# Mutating a nanobody against plastocyanin

The target is plastocyanin from an unclassified Candidatus Nitrotoga.

Target sequence: MGLAAISMTVSAAPNEASGEYHATRKPITVTIDAFQFQPDKIRIKRGQSVIFINKDEVPHTVTPDKNAHFVPSGIIKGGEQHEVLFDSAGVQNYSCDFHPSMRGRVIVK

Starting nanobody, numbered sequentially: DVQLQASGGGSVQAGGSLRLSCVASQNVYSFAAIGWYRQVPGSQRERVALILGSYIEYAGSVEGRFTISRDNAKNSIYLQMNNLKPEDSAVYYCRARDRGDYWGQGTQVTVSS

A model of the two together, with the target as the first chain:
């Protein structure tokens, strides 16, 4: 349902300098509202997930453009949300399959 | 301002057919979403058919019996309703969306057993 950084339970107590895997990062969210992605441009680190929250009543998709490399969301029904993992560095452009003018961009470092 | 005018409702016996029309004051291809909704008194409106670009979706209760379509030349949206059942009785509304949200006035469909 929701997203934490890598949908895993953290296996050990973290500290700032420890060797524990840190999965406490606040999930980044993008809202789909009025046939727009908001914000329509974000910057994240490789391996971070983004939660796409569809506030429109109608379905939308988060679909990679030709040069983007991530698993598409599929149909996100109205009022639902979907976690998308961005594990490839670079500019990941995307759009809604139903509305080609609905575009967004994730810059992955 | 966008205006939608729905018509074509009426009374029919179960098993019959009706065709609803919705005429828009603007080009219907300019909307991001177009649909037909229905409401029985005391209930929320439910979507029965939706067009999103080339994607078409129906409520499970009407799939195979209802067909949504558009007519370019007449700025019109249609709902062909076949094999009507008493539970299809409702007020039907057309809806169009872009960044705005536009509803037609209702047209009553009554299906007698």
């Amino acid at each position: 349902m929701g997203l934490a950084a890598i949908s895993m339970t953290v296996s050990a107590a973290p500290n700032e300098a420890s060797g524990e895997y840190h999965a406490t990062r606040k999930p980044i969210t993008v809202t789909i509202d009025a046939f727009q992605f908001q914000p329509d441009k974000i910057r994240i680190k490789r391996g971070q997930s983004v939660i796409f929250i569809n506030k429109d009543e109608v379905p939308h998709t988060v679909t990679p453009d030709k040069n983007a490399h991530f698993v598409p969301s599929g149909i996100i029904k109205g009022g639902e949300q979907h976690e998308v993992l961005f594990d490839s560095a670079g500019v990941q452009n995307y759009s809604c399959d139903f509305h080609p003018s609905m575009r967004g961009r994730v810059i992955v470092k | 301002d966008v205006q939608l005018q729905a018509s074509g409702g009426g009374s029919v016996q179960a098993g019959g057919s009706l065709r609803l029309s919705c005429v828009a004051s603007q080009n219907v291809y300019s909307f991001a979403a177009i649909g037909w909704y229905r409401q029985v008194p005391g209930s929320q409106r439910e979507r029965v058919a939706l067009i999103l670009g080339s994607y078409i979706e129906y409520a499970g209760s009407v799939e195979g019996r209802f067909t949504i379509s558009r007519d370019n030349a007449k700025n019109s949206i249609y709902l062909q309703m076949n094999n009507l059942k008493p539970e299809d009785s409702a007020v039907y509304y057309c809806r169009a969306r872009d960044r705005g949200d536009y509803w037609g006035q209702g047209t009553q469909v009554t299906v007698s057993s």

All structures and binding outcomes here are computed predictions, with no affinity measurements behind them.

## 1. Ala32→Leu/Tyr55→Glu/Arg99→Leu

In the nanobody, CDR1's Ala32 rests on target Phe35 and makes a backbone hydrogen bond to target His99. CDR2's Tyr55 lies against target Ile75 and Phe98, and CDR3's Arg99 hydrogen-bonds to target Gln36.

Predicted binding is much weaker, so the starting design remains the incumbent. No reliable pose emerges. A carboxylate beside hydrophobic residues could be costly, but any of the three mutations may contribute.

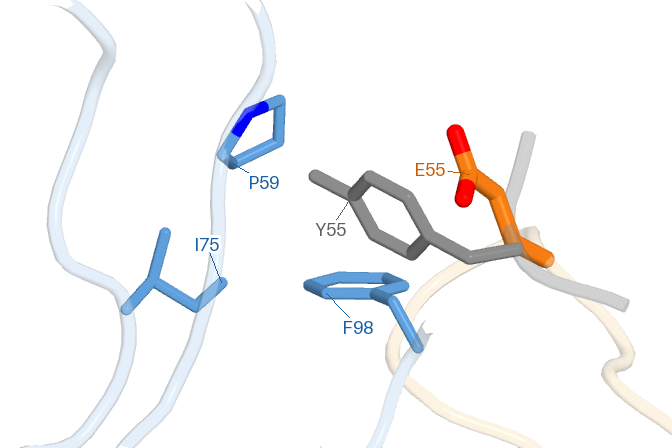
Tyr55→Glu near target Pro59, Ile75 and Phe98, with the old side chain gray, the new one orange and target residues blue. In every panel, a dashed line is a polar contact in that particular model; the description keeps to bonds found in a majority of the models.

## 2. Ala33→Met/Leu52→Arg/Arg99→Thr

Ala33 touches target Phe35, and Arg99 reaches target Gln36. Leu52, in CDR2, sits among target Val58, Pro59, Phe98 and His99.

This variant is predicted to bind far worse, and its placement is uncertain. Longer side chains at 33 and 52 may crowd the interface, though their effects are not isolated.

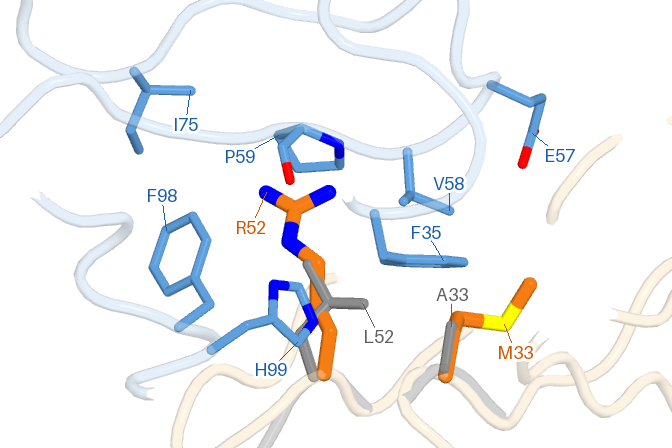
Leu52→Arg and Ala33→Met, overlaid on the incumbent's pose, near target Phe35, Val58, Pro59, Phe98 and His99.

## 3. Tyr55→Trp

Tyr55's ring covers target Ile75 and Phe98. With tryptophan, predicted binding is weaker. The complex cannot be modelled reliably, but the larger indole may fit this hydrophobic patch less well despite remaining aromatic.

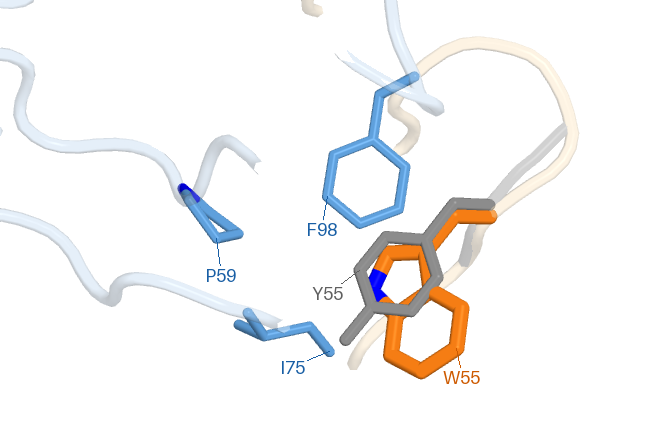
Tyr55→Trp beside target Pro59, Ile75 and Phe98.

## 4. Arg99→Asn

This shortens and neutralizes the side chain that hydrogen-bonds to target Gln36. The variant is predicted to bind worse. Without a trustworthy pose, it is unclear whether the cost comes from losing arginine or introducing asparagine.

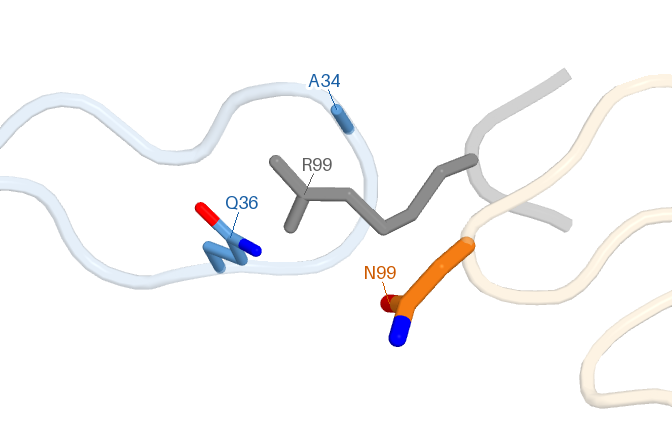
Arg99→Asn near target Ala34 and Gln36.

## 5. Arg97→Met

Arg97, in CDR3, leans on target Phe35. Predicted binding is stronger with methionine, and this variant becomes the incumbent.

Met97 keeps the Phe35 contact and adds target Val58. A flexible, uncharged chain probably suits these two nonpolar residues better than arginine, whose charged tip is costly to remove from water.

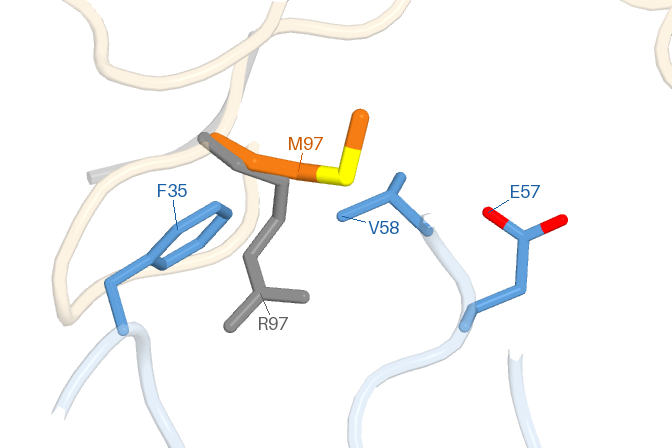
Arg97→Met with target Phe35, Glu57 and Val58.

## 6. Ala32→Ile

Ala32 contacts target Phe35 and makes the backbone hydrogen bond to target His99. The isoleucine variant is predicted to bind much worse and has no dependable pose. Branching right beside the backbone may disturb the close approach that this bond requires.

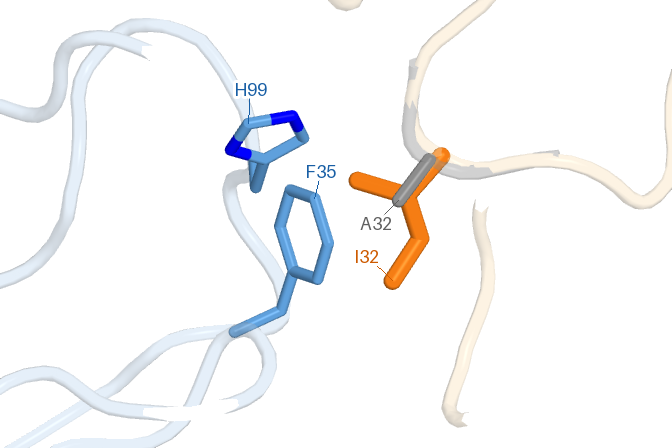
Ala32→Ile, overlaid on the incumbent's pose, beside target Phe35 and His99.

## 7. Ala32→Gln

The same alanine, next to target Phe35 and His99, becomes glutamine. Predicted binding is essentially unchanged, and the incumbent keeps alanine.

Gln32 preserves both interactions and adds packing against His99, while binder Leu50 loses contact with target Pro59. The gain and loss may cancel. Since glutamine fits, isoleucine's problem is probably shape more than size.

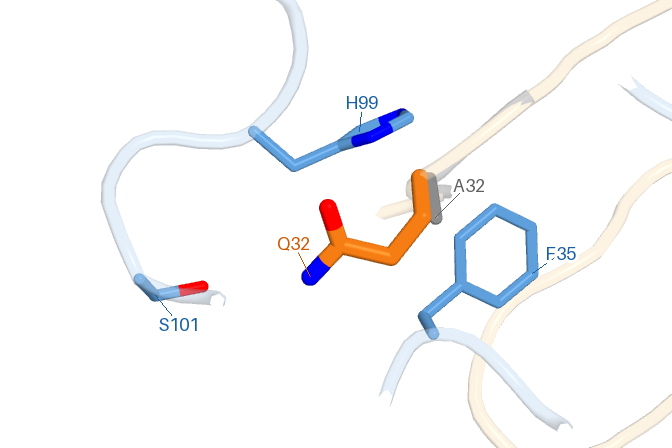
Ala32→Gln with target Phe35, His99 and Ser101.

## 8. Met97→Phe

Met97 spans target Phe35 and Val58. With phenylalanine there, predicted binding is far weaker, and the binding geometry is unresolved. Hydrophobicity alone seems insufficient: a rigid ring may not fit where methionine can bend.

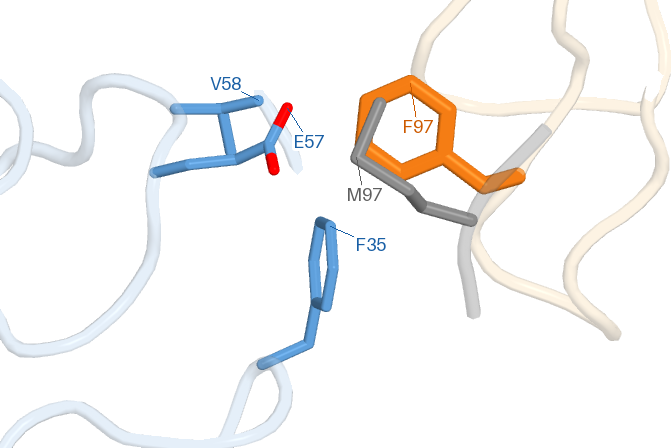
Met97→Phe beside target Phe35, Glu57 and Val58.

## 9. Arg95→Ser

Arg95, in CDR3, forms a salt bridge with target Glu57. The serine variant is predicted to bind much worse. No convincing complex is obtained, but serine has neither the charge nor the reach for that bridge, a likely explanation.

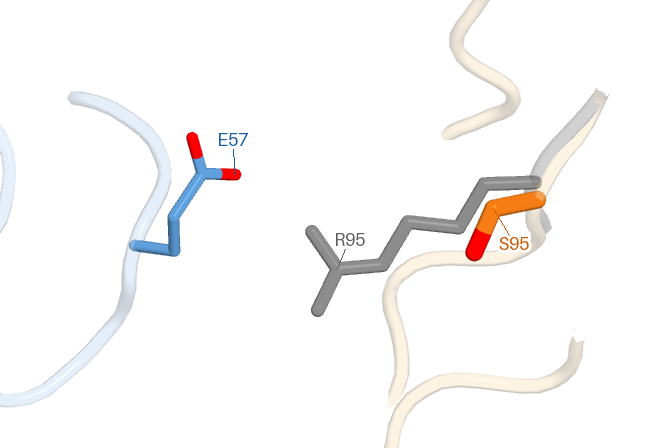
Arg95→Ser, overlaid on the incumbent's pose, near target Glu57.

## 10. Tyr29→Asp/Leu52→Tyr/Met97→Ile

Tyr29, in CDR1, has no consistent target contact. Leu52 now touches target Val58, Pro59 and Phe98, and Met97 touches target Phe35 and Val58.

Predicted binding is much weaker, with no settled pose. Two packing positions change shape together, so the loss cannot be assigned to one mutation.

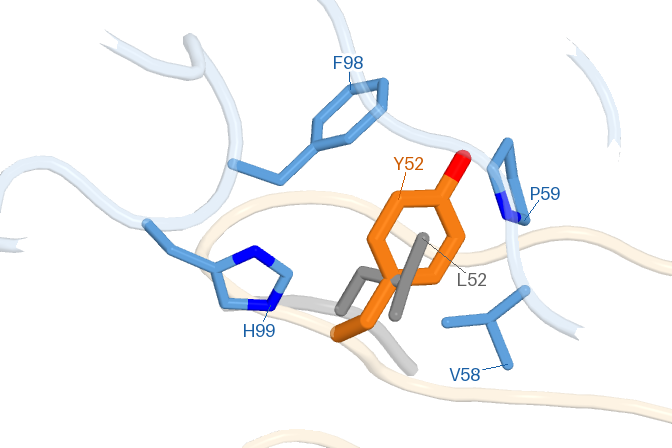
Leu52→Tyr, overlaid on the incumbent's pose, among target Val58, Pro59, Phe98 and His99.

## 11. Leu50→Ile

Leu50, in CDR2, nestles against target Val58 and Pro59. Swapping it for its isomer gives a variant predicted to bind far worse. The new contacts are uncertain, but size and hydrophobicity hardly change, which suggests that the position of the branch matters.

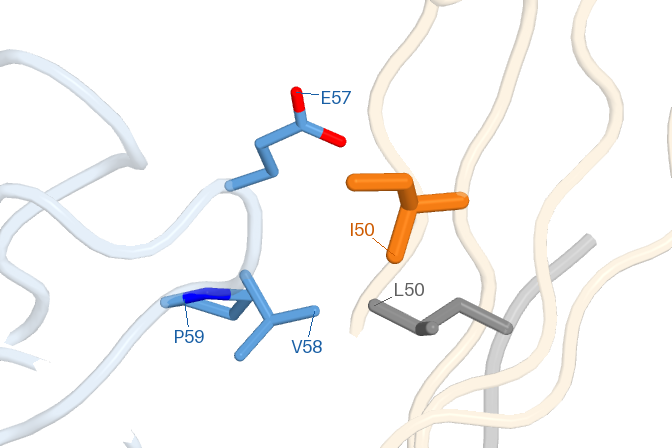
Leu50→Ile beside target Glu57, Val58 and Pro59.

## 12. Asp98→Glu

The binder's Asp98, in CDR3, only grazes target Phe35. Predicted binding is weaker with the longer acid. Glu98 makes the same marginal contact, so the contacts do not explain the difference.

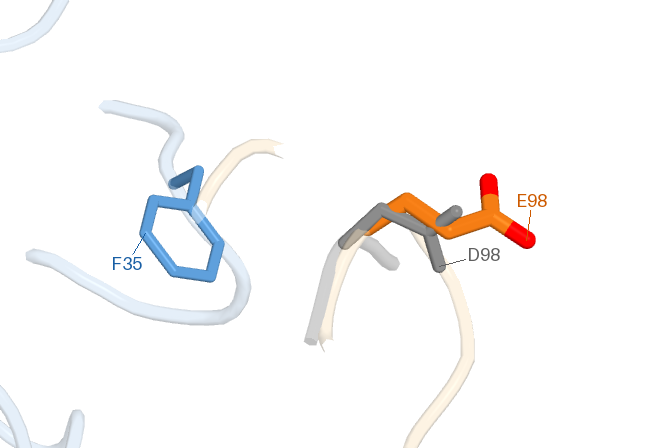
Binder Asp98→Glu near target Phe35.

## 13. Leu52→Tyr

Leu52, against target Val58, Pro59 and Phe98, now changes alone. The variant is predicted to bind much worse and cannot be placed with confidence. Tyrosine's ring is plausibly too bulky here. It could account for variant 10's loss, though that does not clear the other two mutations.

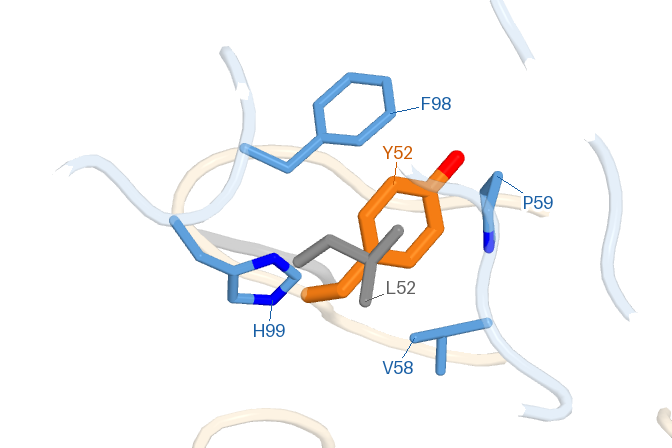
Leu52→Tyr with target Val58, Pro59, Phe98 and His99.

## 14. Leu52→Gln

A polar amide replaces the leucine that contacts target Val58, Pro59 and Phe98. This variant is predicted to bind better and becomes the incumbent, carrying Gln52 alongside Met97.

Gln52 lies against target Val58, Phe98 and His99, and hydrogen-bonds to both His99 and the backbone of Pro59. This largely hydrophobic site thus offers polar partners that leucine's side chain cannot use. Glutamine probably gains by satisfying them while staying slim enough to fit.

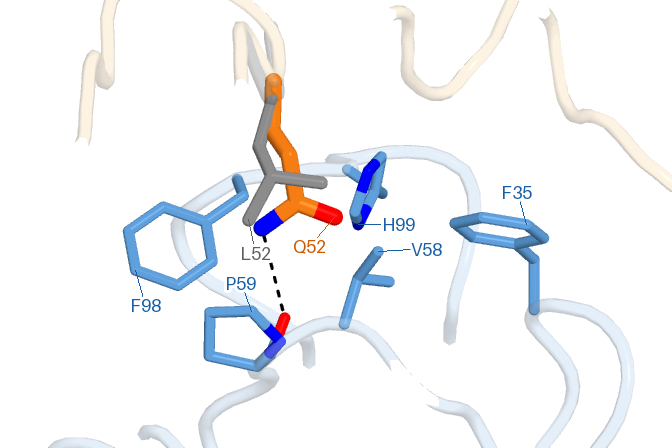
Leu52→Gln among target Phe35, Val58, Pro59, Phe98 and His99.

## 15. Tyr55→Asp/Glu57→Met/Asp98→Glu

Tyr55 covers target Ile75 and Phe98. The binder's own Glu57, in CDR2, brushes target Pro59, and its Asp98 skims target Phe35.

Predicted binding is far weaker, and no pose is well supported. Trading a ring for a short acid plausibly hurts packing, but Asp98→Glu is already unfavorable alone, and the blame may be shared.

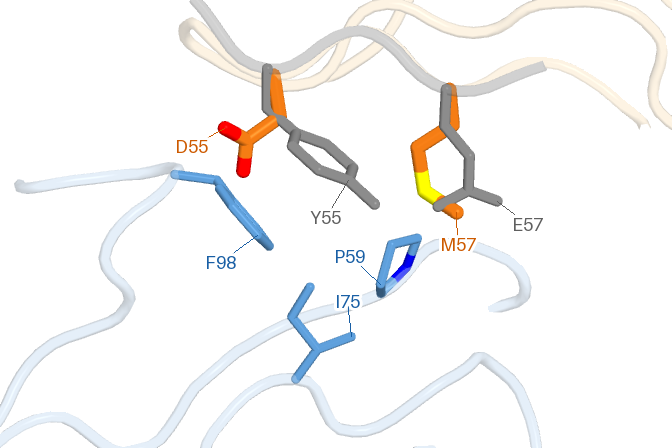
Binder Tyr55→Asp and Glu57→Met, overlaid on the incumbent's pose, near target Pro59, Ile75 and Phe98.

## 16. Arg99→Gly

In the incumbent, Arg99 rests against target Gln36. Removing its side chain leaves predicted binding about the same, and the incumbent stays.

Gly99 only lightly contacts target Ala34 and Phe35, so the Gln36 contact appears dispensable here. Asparagine's earlier cost may reflect its own conformational preferences or the different sequence background.

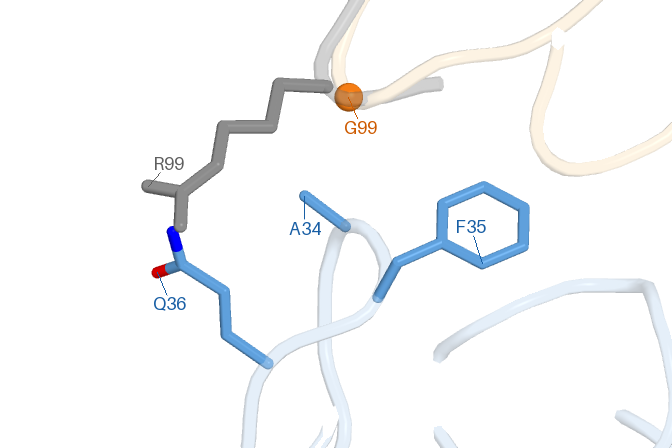
Arg99→Gly near target Ala34, Phe35 and Gln36.

## 17. Gly53→Val/Asp98→Asn/Arg99→Tyr

Gly53, in CDR2, makes glancing contact with target Phe98, as binder Asp98 does with target Phe35. Arg99 meets target Gln36.

The combination is predicted to bind much worse, and its orientation on the target is uncertain. Valine could strain or crowd a loop that accommodates glycine, but no variant tests that alone.

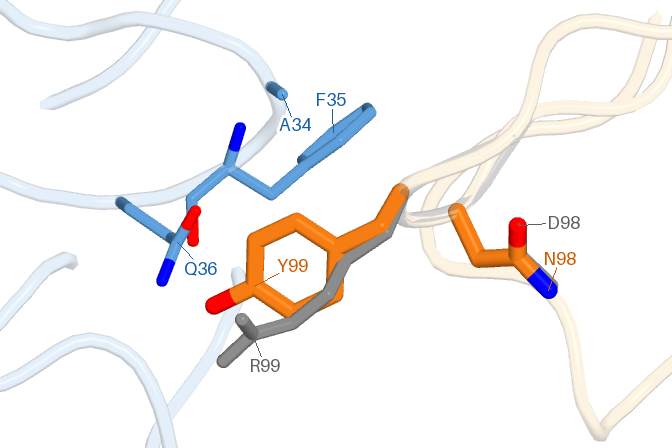
Arg99→Tyr and Asp98→Asn, overlaid on the incumbent's pose, near target Ala34, Phe35 and Gln36.

## 18. Arg95→Lys/Arg99→Gly/Gly100→Lys

Within CDR3, Arg95 pairs with target Glu57, Arg99 touches target Gln36, and Gly100 has no persistent target contact. Predicted binding is stronger, and all three mutations enter the incumbent.

Lys95 retains the salt bridge, Gly99 grazes target Ala34 and Phe35, and Lys100 finds no regular partner on the target. Met97 gains contact with target Glu57, while binder Asp101 now lies near that same acid, a potentially repulsive pairing. The loop may settle more favorably overall, but no single mutation can take the credit.

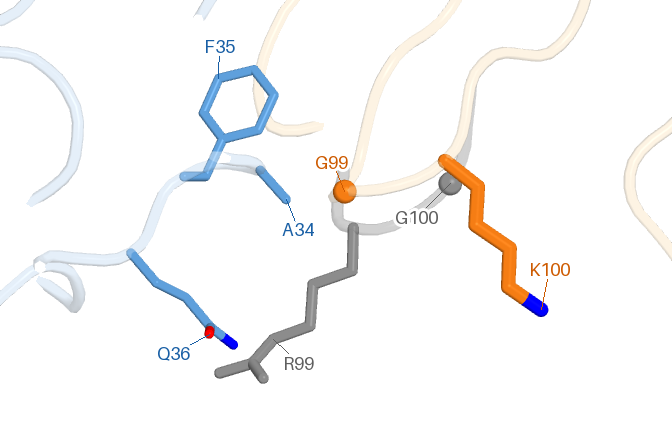
Arg99→Gly and Gly100→Lys with target Ala34, Phe35 and Gln36.

## 19. Glu57→Met

The binder's Glu57 scarcely reaches target Pro59. With methionine, predicted binding is much weaker, so the incumbent stands.

Met57 packs against target Pro59 and Phe98, but binder Leu50 loses its contact with Pro59. Methionine may displace more useful packing, although variant 7 loses the same contact at no net cost. Removing the negative charge may also matter.

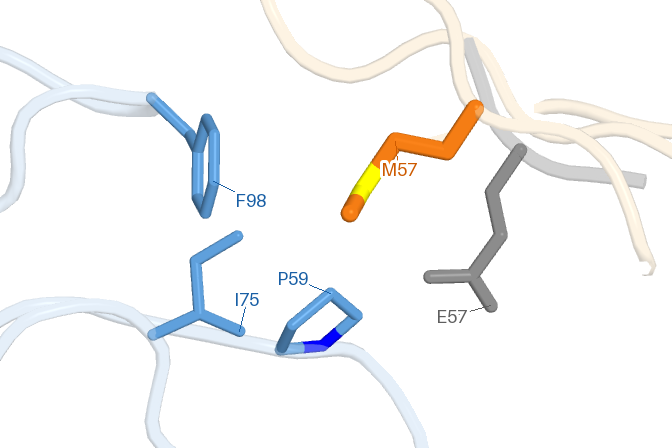
Binder Glu57→Met beside target Pro59, Ile75 and Phe98.

## The final design and what this target wants

The best design is variant 18, which carries Leu52→Gln/Arg95→Lys/Arg97→Met/Arg99→Gly/Gly100→Lys. It is predicted to bind far better than the starting nanobody, with a confidently modelled interface.

Final sequence: DVQLQASGGGSVQAGGSLRLSCVASQNVYSFAAIGWYRQVPGSQRERVALIQGSYIEYAGSVEGRFTISRDNAKNSIYLQMNNLKPEDSAVYYCKAMDGKDYWGQGTQVTVSS

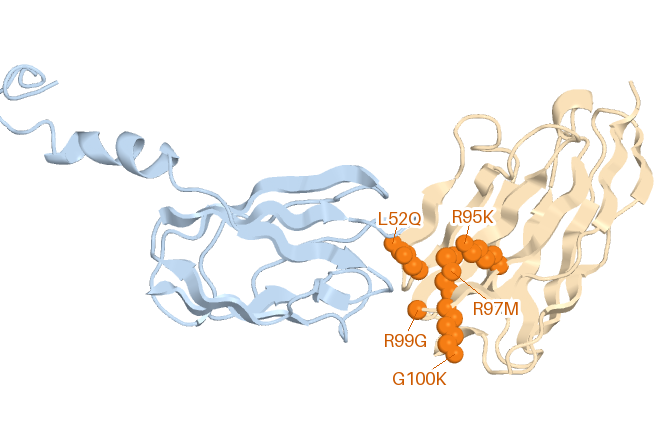
The final complex, with the target pale blue, the binder pale orange and side chains that differ from the start as orange spheres.

The predictions favor a binder that fits closely against the target's hydrophobic loop residues while satisfying the polar groups among them. Around target Glu57, that means a long, positive side chain at binder position 95, supported by a hydrogen bond from framework Tyr37 and a salt bridge from framework Arg47. The clearest individual gains come from flexible methionine at 97, across target Phe35 and Val58, and glutamine at 52, which both packs and hydrogen-bonds.

The favored design also keeps Leu50 against target Val58 and Pro59, Tyr55 over target Pro59, Ile75 and Phe98, and alanines at 32 and 33 beside target Phe35. Position 32 tolerates glutamine, and 99 can do without a side chain.

The predictions disfavor isoleucine at 32 or 50, aromatic rings at 52 or 97, a larger ring at 55, and a short neutral residue at 95. They also favor leaving the binder's Glu57 and Asp98 in place: both make little target contact, yet the single mutations tried there weaken predicted binding.